# A nanobody against a heptose bisphosphate phosphatase

The target was D-glycero-beta-D-manno-heptose 1,7-bisphosphate 7-phosphatase from Shewanella xiamenensis: MKVVFLDRDGVINVEKNYLYKIEDFEFVDGVIPALKSLKSEGFSFVVITNQAGIGRGYYTEEQYHTLTRYYLDILQREGIEVLKVYFCPHHPLKGVGKYLMDCSCRKPNPGMLLEAQVAFNINMSESIMFGDKISDILAAKAANVGRSILLRSGHPLCEDDLVVADAVYDSLIDYTTKHGY

The starting binder was a 124-residue nanobody: QVKLEESGGGSVQTGGSLRLTCAASGRTSRVQNYGWFRQAPGKEREFVSGIILIVGLTGYADSVKGRFTISRDNAKNTVDLQMNSLKPEDTAIYYCAATDDVDFNDDPEEYDYWGQGTQVTVSS

Here is the predicted structure of the unmutated complex.
């Protein structure tokens, strides 16, 4: 099984800084057509997201799960099935209570990617990671994901960020358009 | 805990140079990202430059590109900011900041540790 690993914020949805409300959720332009193109190439989908806003007390796991069900339902209606969403609510310094943790799942640690690999028997060398931050790229490399791609659709990138990834594109639809999907 | 201590501030004339040093001590082994911020009177603290140790990447605010250079000395556990071609608008308190995040961020709230700051004054 080959998988596209997706960050959520800045890849699937427009970055809103600690987004948790359905009314604030907005898909990145062209993401749904791009996911359809990747599905047609035989990829399955897994979401890998850091959600330190939970650990910092900005929103709850329940609010996070409500938003997650919302956008997954839209994707499913479009014929796009996400195998699983992995999230890390921890922060090693700013976490509150049980979320104050130096965990193995918070990117750039590869823990969520490795858990997905075992759960779905994923062929990592044939798989792709899309993220908008260096931490996404480093997590993918640590998990031996075959390609790691940086997108400009989220957080601003420094010029030097561009040399860490295997390639850089403006957005997921920019990638699929240029690869003839 | 991580402790950051800035040095090298002072007064210079327009066109002059200064070198700021941030000495890090304590539990620094997890720190991956050092930043320089500055705050002029009546203004918000703004990003100046940053360095991400694990990948060796540097970044600069547009207002300082080509004039300032950030560098790392692993043996001394210091991060330096070489400031050339200084202008009156560079006058500010300069702060060293640090975090274990590997992503560049220009938001001061995303940094975990801060120094006390060092004054830089550039006269006409």
């Amino acid at each position: 099984m080959k998988v596209v690993f997706l960050d959520r914020d800045g890849v699937i949805n427009v970055e809103k800084n600690y987004l948790y409300k359905i009314e604030d959720f907005e898909f990145v332009d062209g993401v749904i057509p791009a996911l359809k193109s990747l599905k047609s190439e035989g990829f399955s989908f897994v979401v890998i997201t850091n959600q330190a806003g939970i650990g910092r007390g900005y929103y709850t796991e329940e609010q996070y799960h409500t938003l997650t069900r919302y956008y997954l339902d839209i994707l499913q209606r479009e014929g796009i099935e996400v195998l699983k969403v992995y999230f890390c609510p921890h922060h090693p310094l700013k976490g509150v209570g049980k979320y104050l943790m130096d965990c193995s799942c918070r990117k750039p640690n590869p823990g969520m990617l490795l858990e997905a690999q075992v759960a779905f028997n994923i062929n990592m060398s044939e798989s792709i990671m899309f993220g908008d931050k260096i931490s996404d790229i480093l997590a993918a490399k640590a998990a031996n994901v075959g390609r790691s791609i940086l997108l400009r659709s989220g957080h601003p990138l420094c010029e030097d960020d561009l040399v860490v990834a295997d390639a850089v594109y403006d957005s997921l639809i920019d990638y699929t358009t240029k690869h003839g999907y | 805990q991580v402790k950051l201590e800035e040095s090298g501030g002072g007064s210079v004339q327009t066109g002059g140079s200064l070198r700021l040093t941030c000495a890090a001590s304590g539990r620094t082994s997890r720190v991956q990202n050092y930043g320089w911020f500055r705050q002029a009177p009546g203004k918000e603290r703004e990003f100046v430059s940053g360095i991400i140790l694990i990948v060796g990447l540097t970044g600069y605010a547009d207002s300082v590109k080509g004039r300032f250079t950030i560098s790392r000395d692993n043996a001394k556990n210091t991060v330096d900011l070489q400031m050339n071609s200084l202008k009156p608008e560079d006058t500010a308190i300069y702060y060293c900041a640090a975090t274990d995040d590997v992503d560049f961020n220009d938001d001061p709230e995303e940094y975990d540790y801060w120094g006390q700051g060092t004054q830089v004054t550039v006269s006409s």

The site combined helical target residues, including R56, I134, S135 and L138, with loops bearing Y18, L93, K94, D102, R106 and C158. The binder reached it mainly through CDR3 and CDR2. Numbering runs sequentially along each chain, with no antibody scheme. All structures and binding outcomes here were computed, and none was tested experimentally.

## CDR3 at target residues 133 to 135

The first mutant carried D103W. Binder D103 had rested against target K133 and S135, hydrogen-bonding to S135 and to the backbone of I134 and S135. With this replacement, the binder was predicted to bind far less avidly than the starting design. No reliable bound arrangement emerged, probably because tryptophan could not reproduce the carboxylate's hydrogen bonds.

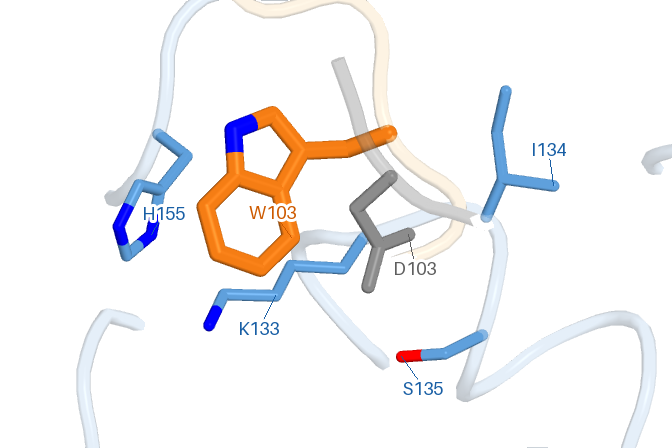
D103W beside target K133, I134, S135 and H155, with the old side chain gray, the new one orange and target residues blue. These views use one predicted model apiece and draw its polar contacts as dashes; the discussion ignores those that don't recur across predictions.

The next mutant combined D103Y, at the same hydrogen-bonded position, with D100L, where the aspartate had only grazed target P92. With both in place, modelled binding was much weaker, and the binder's placement was uncertain. Losing D103 could have sufficed, so the leucine's effect remained unknown.

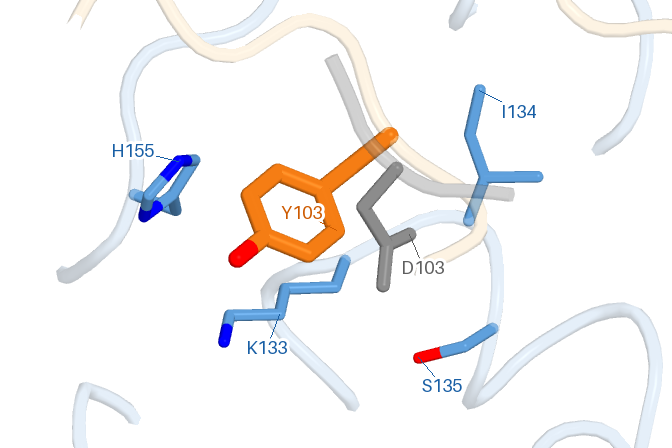
D103Y beside target K133, I134, S135 and H155.

## The flanks of the site

L57Y altered a CDR2 leucine that lay against target I134, D160 and V164. The binder was predicted to be on par with the starting design. The tyrosine met target C158 instead, while binder V55 lost target L138 and binder D112 lost its salt bridge to target K94. The new packing may have offset these losses, and the leucine stayed.

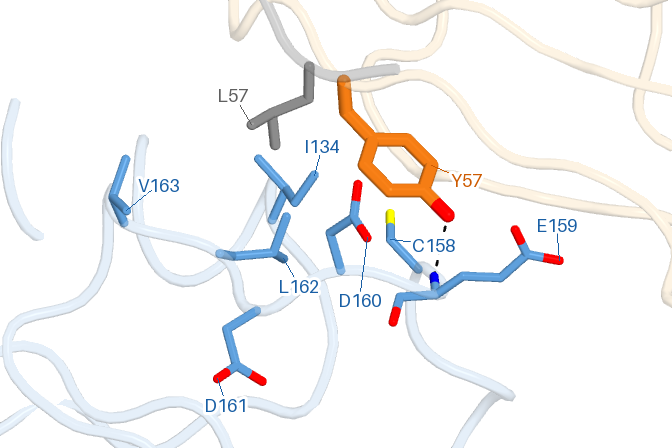
L57Y with target I134 and residues C158 through V163.

Y113W changed the CDR3 tyrosine that leaned on target L93. It boosted predicted affinity and was carried forward in the best design so far. Tryptophan kept the same partner, although binder V55 and L57 lost touch with target L138 and V164, respectively. The broader ring perhaps covered the leucine better, but the contacts alone did not explain the gain.

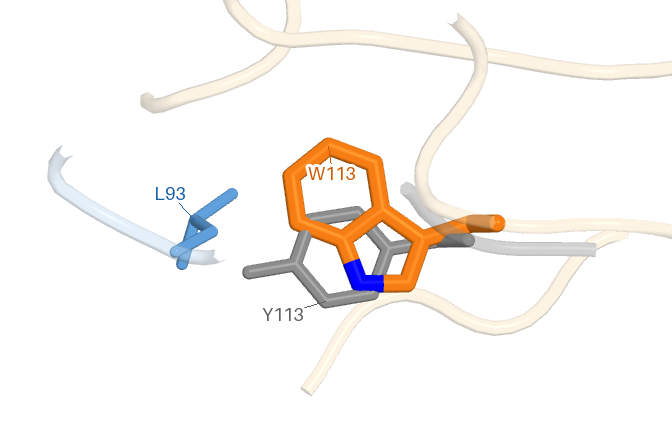
Y113W next to target L93.

## Charged partners and their neighbours

E110Y replaced a binder glutamate that hydrogen-bonded to target Y18 and formed a salt bridge with target R56. Computed binding was impaired relative to the best design so far. The tyrosine found no lasting partner, and the salt bridge from binder D101 to target R106 also vanished. Binder R30 and D100 settled against target L93, which apparently could not make up for the lost charge pairing.

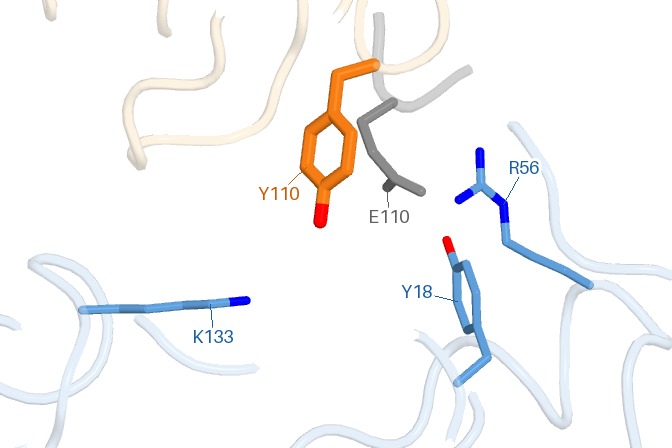
E110Y near target Y18, R56 and K133.

V55K and E109W came together. Binder V55 had contacted target V164, while binder E109 had skimmed target R56, Y58 and K94. The models suggested that this mutant would bind less avidly. The lysine only brushed target V163, the tryptophan made a backbone hydrogen bond with target K94, and binder D101 again lost its salt bridge. Either replacement could have been responsible.

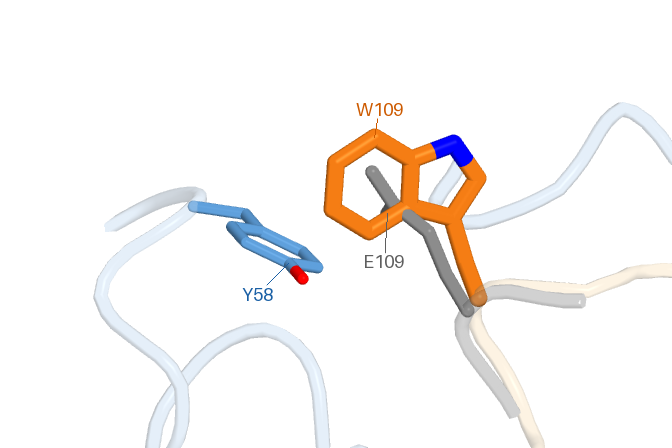
E109W beside target Y58.

R30G and D101I each changed a salt-bridged residue: binder R30 in CDR1 had paired with target D102, and binder D101 with target R106. With both in place, expected binding was far weaker than for the best design so far. The complex could not be modelled with confidence. Neither new residue carried a charge, a plausible cause, but their effects could not be separated.

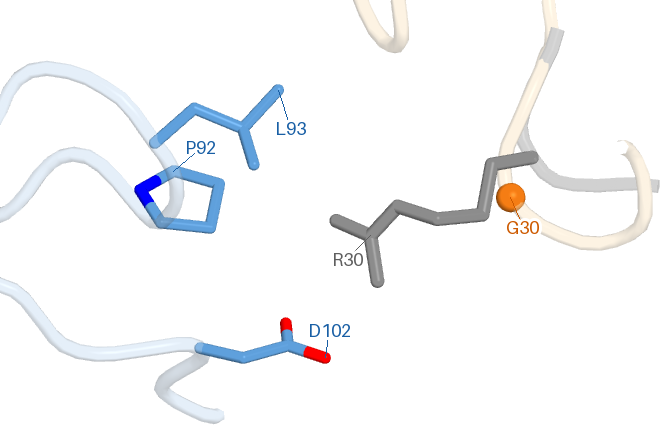
R30G near target P92, L93 and D102.

## Around target I134

D103F revisited the binder aspartate bonded to target I134 and S135, together with F104Y, whose phenylalanine had rested on target C158. The binder came out much looser in the prediction and had no dependable position on the target. Phenylalanine's inability to accept the aspartate's hydrogen bonds offered a sufficient explanation, leaving F104Y unjudged.

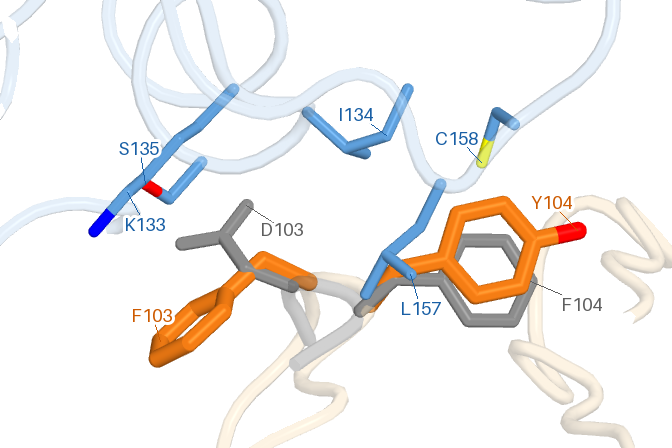
D103F and F104Y, laid onto the earlier design's pose, with target K133, I134, S135, L157 and C158.

In CDR2, I52V shortened a residue that just reached target I134, and V55M lengthened the one against target V164. The pair left predicted affinity about the same and was not kept. V52 had no persistent contact, M55 lay against target V163, and binder I54 gained packing with target L138. These hydrophobic contacts seemed roughly interchangeable.

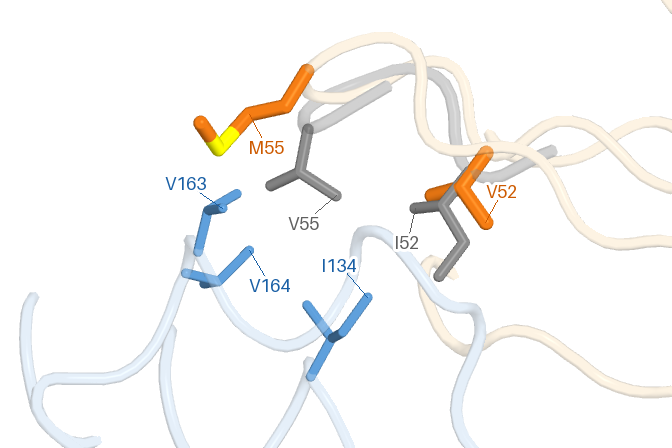
V55M and I52V near target I134, V163 and V164.

I54L, at a binder residue in slight contact with target L138, was paired with D103S at the position bonded to target I134 and S135. Modelled binding was severely impaired, and no trustworthy complex formed. I54L may have contributed, but serine is small, so bulk alone seemed a poor account of the results at position 103. The carboxylate's charge and reach probably mattered.

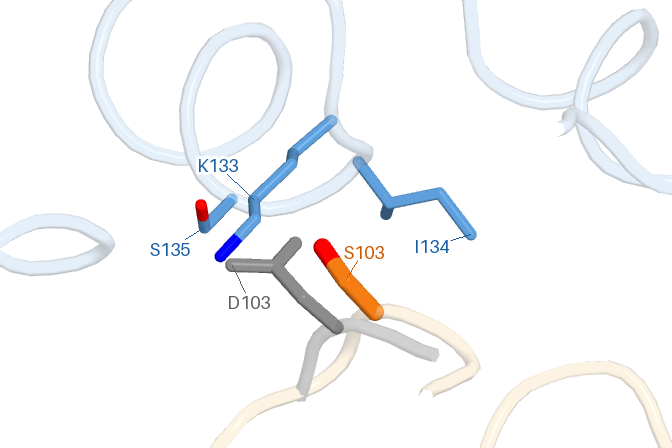
D103S beside target K133, I134 and S135.

## The start of CDR3

D100S replaced a binder aspartate that lightly touched target P92 and L93. This mutant was predicted to bind more avidly and became the best design so far. Serine stayed in light contact with both and also brushed target H91. No strong interaction appeared, so the benefit may have come from removing an unpaired charge beside nonpolar residues.

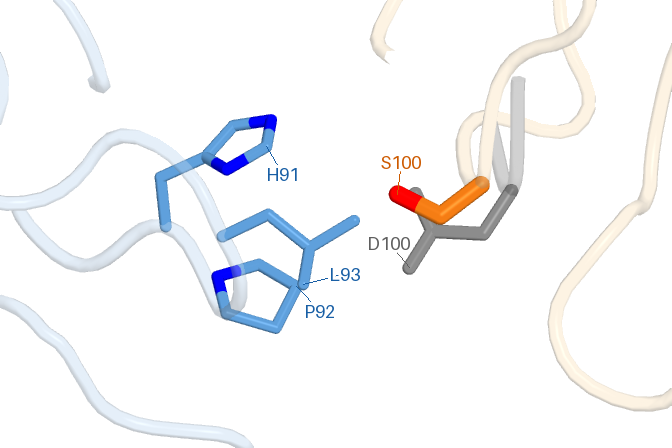
D100S near target H91, P92 and L93.

G56N changed a binder glycine with no regular target contact, while D101Y changed the partner of target R106. With these in place, computed binding was much weaker. The asparagine made no lasting contact, and the tyrosine lay against R106 without a salt bridge. Binder E109 gained a backbone hydrogen bond to target K94, and binder L57 lost contact with target L162. The missing charge was the likely cause, as it may have been with D101I, although neither was tested alone.

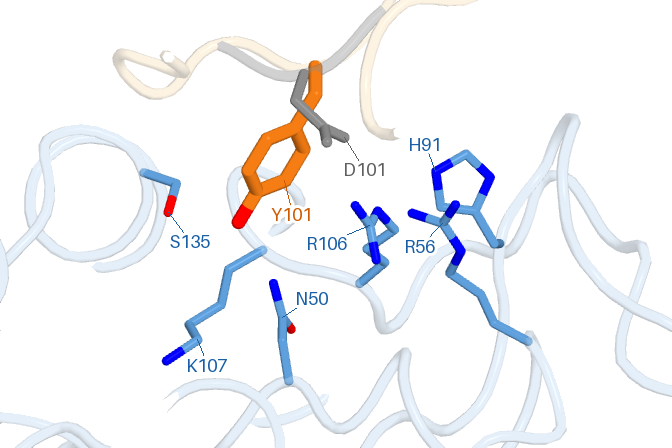
D101Y among target N50, R56, H91, R106, K107 and S135.

## Target R56 and the loop from H155 to E159

E109D shortened a binder residue that by now made a backbone hydrogen bond with target R56. The prediction put the mutant level with the best design so far, and it was not adopted. The bond persisted, as suited a backbone contact with little need for a particular side-chain length.

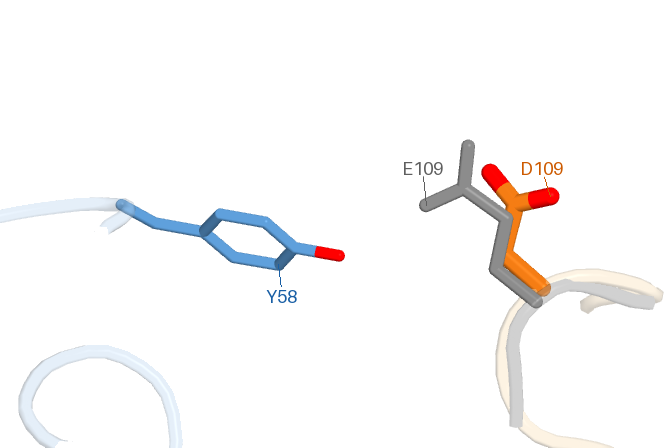
E109D beside target Y58.

E109D was then combined with F104M, where the binder's phenylalanine had lain against target L157 and C158. The pair greatly boosted predicted affinity, and both were carried forward. Both positions kept their partners, while binder T58 gained a backbone-to-backbone hydrogen bond with target E159, and binder D106 settled against target H155 and hydrogen-bonded to it. Since E109D alone had been neutral, methionine probably drove the gain, perhaps by flexing to let its neighbours approach the loop.

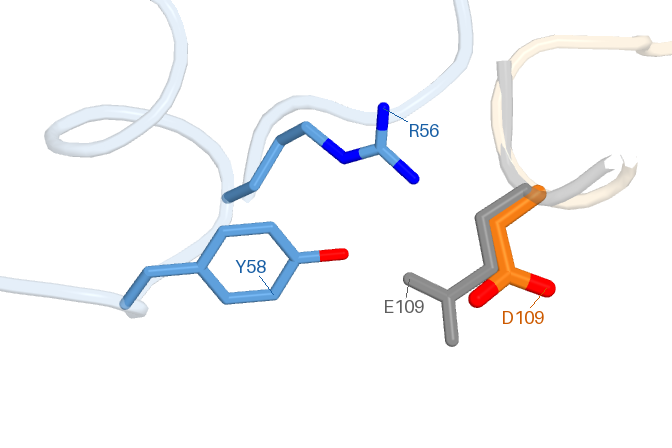
E109D near target R56 and Y58.

M104F restored the ring at the position contacting target L157 and C158, alongside D106T, where the aspartate had bonded to target H155 and touched L157. Expected binding was badly impaired. Phenylalanine contacted C158 and made a backbone hydrogen bond with H155, but threonine had no stable partner, and binder T58 lost its bond to target E159. This fitted the idea that M104 and D106 worked together, without showing which mattered more.

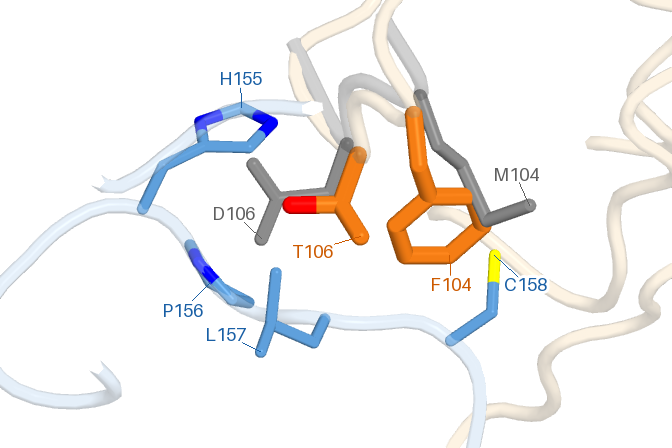
M104F and D106T along target H155, P156, L157 and C158.

G59F put a ring where a CDR2 glycine had just skirted target L157 and C158. The binder was predicted to bind less avidly than the best design so far. Binder F59 met target L157 and E159, and binder F47 also reached L157. However, binder R30 lost its salt bridge, L57 left target I134, and T58 lost its backbone bond. The added bulk probably displaced the binder.

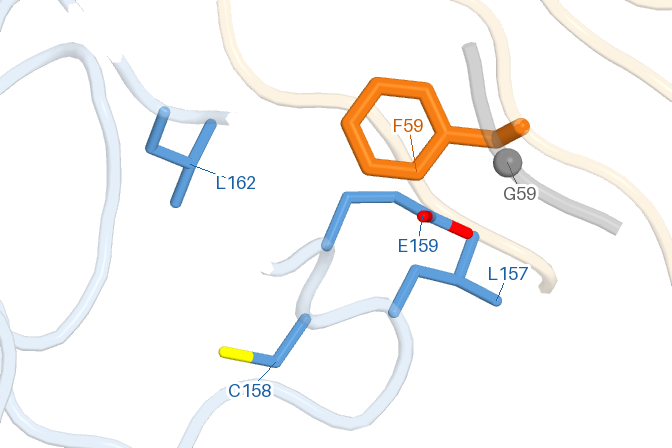
G59F near target L157, C158, E159 and L162.

## The whole interface

The best design overall carried D100S, F104M, E109D and Y113W, and was predicted to bind far better than the start, with a confidently modelled interface: QVKLEESGGGSVQTGGSLRLTCAASGRTSRVQNYGWFRQAPGKEREFVSGIILIVGLTGYADSVKGRFTISRDNAKNTVDLQMNSLKPEDTAIYYCAATSDVDMNDDPDEYDWWGQGTQVTVSS

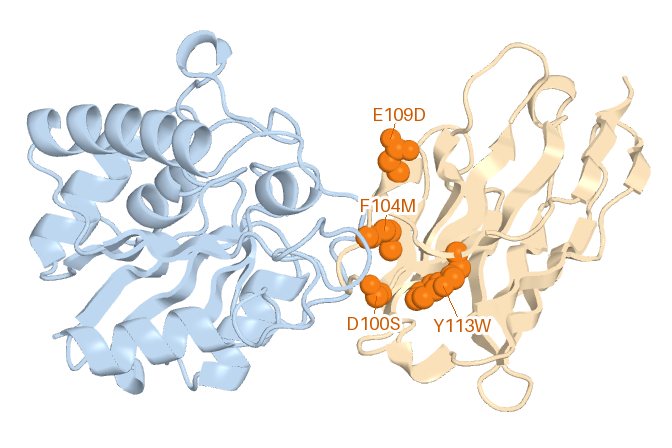
The final complex, with the target pale blue, the binder pale orange and the side chains that differ from the start as orange spheres.

The predictions favored acidic binder residues at the core: D103 bonded to target I134 and S135, D101 paired with target R106, and E110 reaching target Y18 and R56. Binder R30 and D112 added salt bridges to target D102 and K94, and binder V102 nestled against target P108, S135 and L138, though none of these three was tested alone.

Around that core, the models preferred tryptophan at binder position 113 over target L93, a small neutral residue at 100, and flexible methionine at 104 against target L157 and C158, with binder D106 bonded to target H155. Hydrophobic CDR2 positions 52, 55 and 57 tolerated some variation, as did the length of the acid at 109. The predictions argued against trading the core carboxylates for uncharged side chains, or placing a bulky ring at 59, where extra packing came at the expense of existing bonds.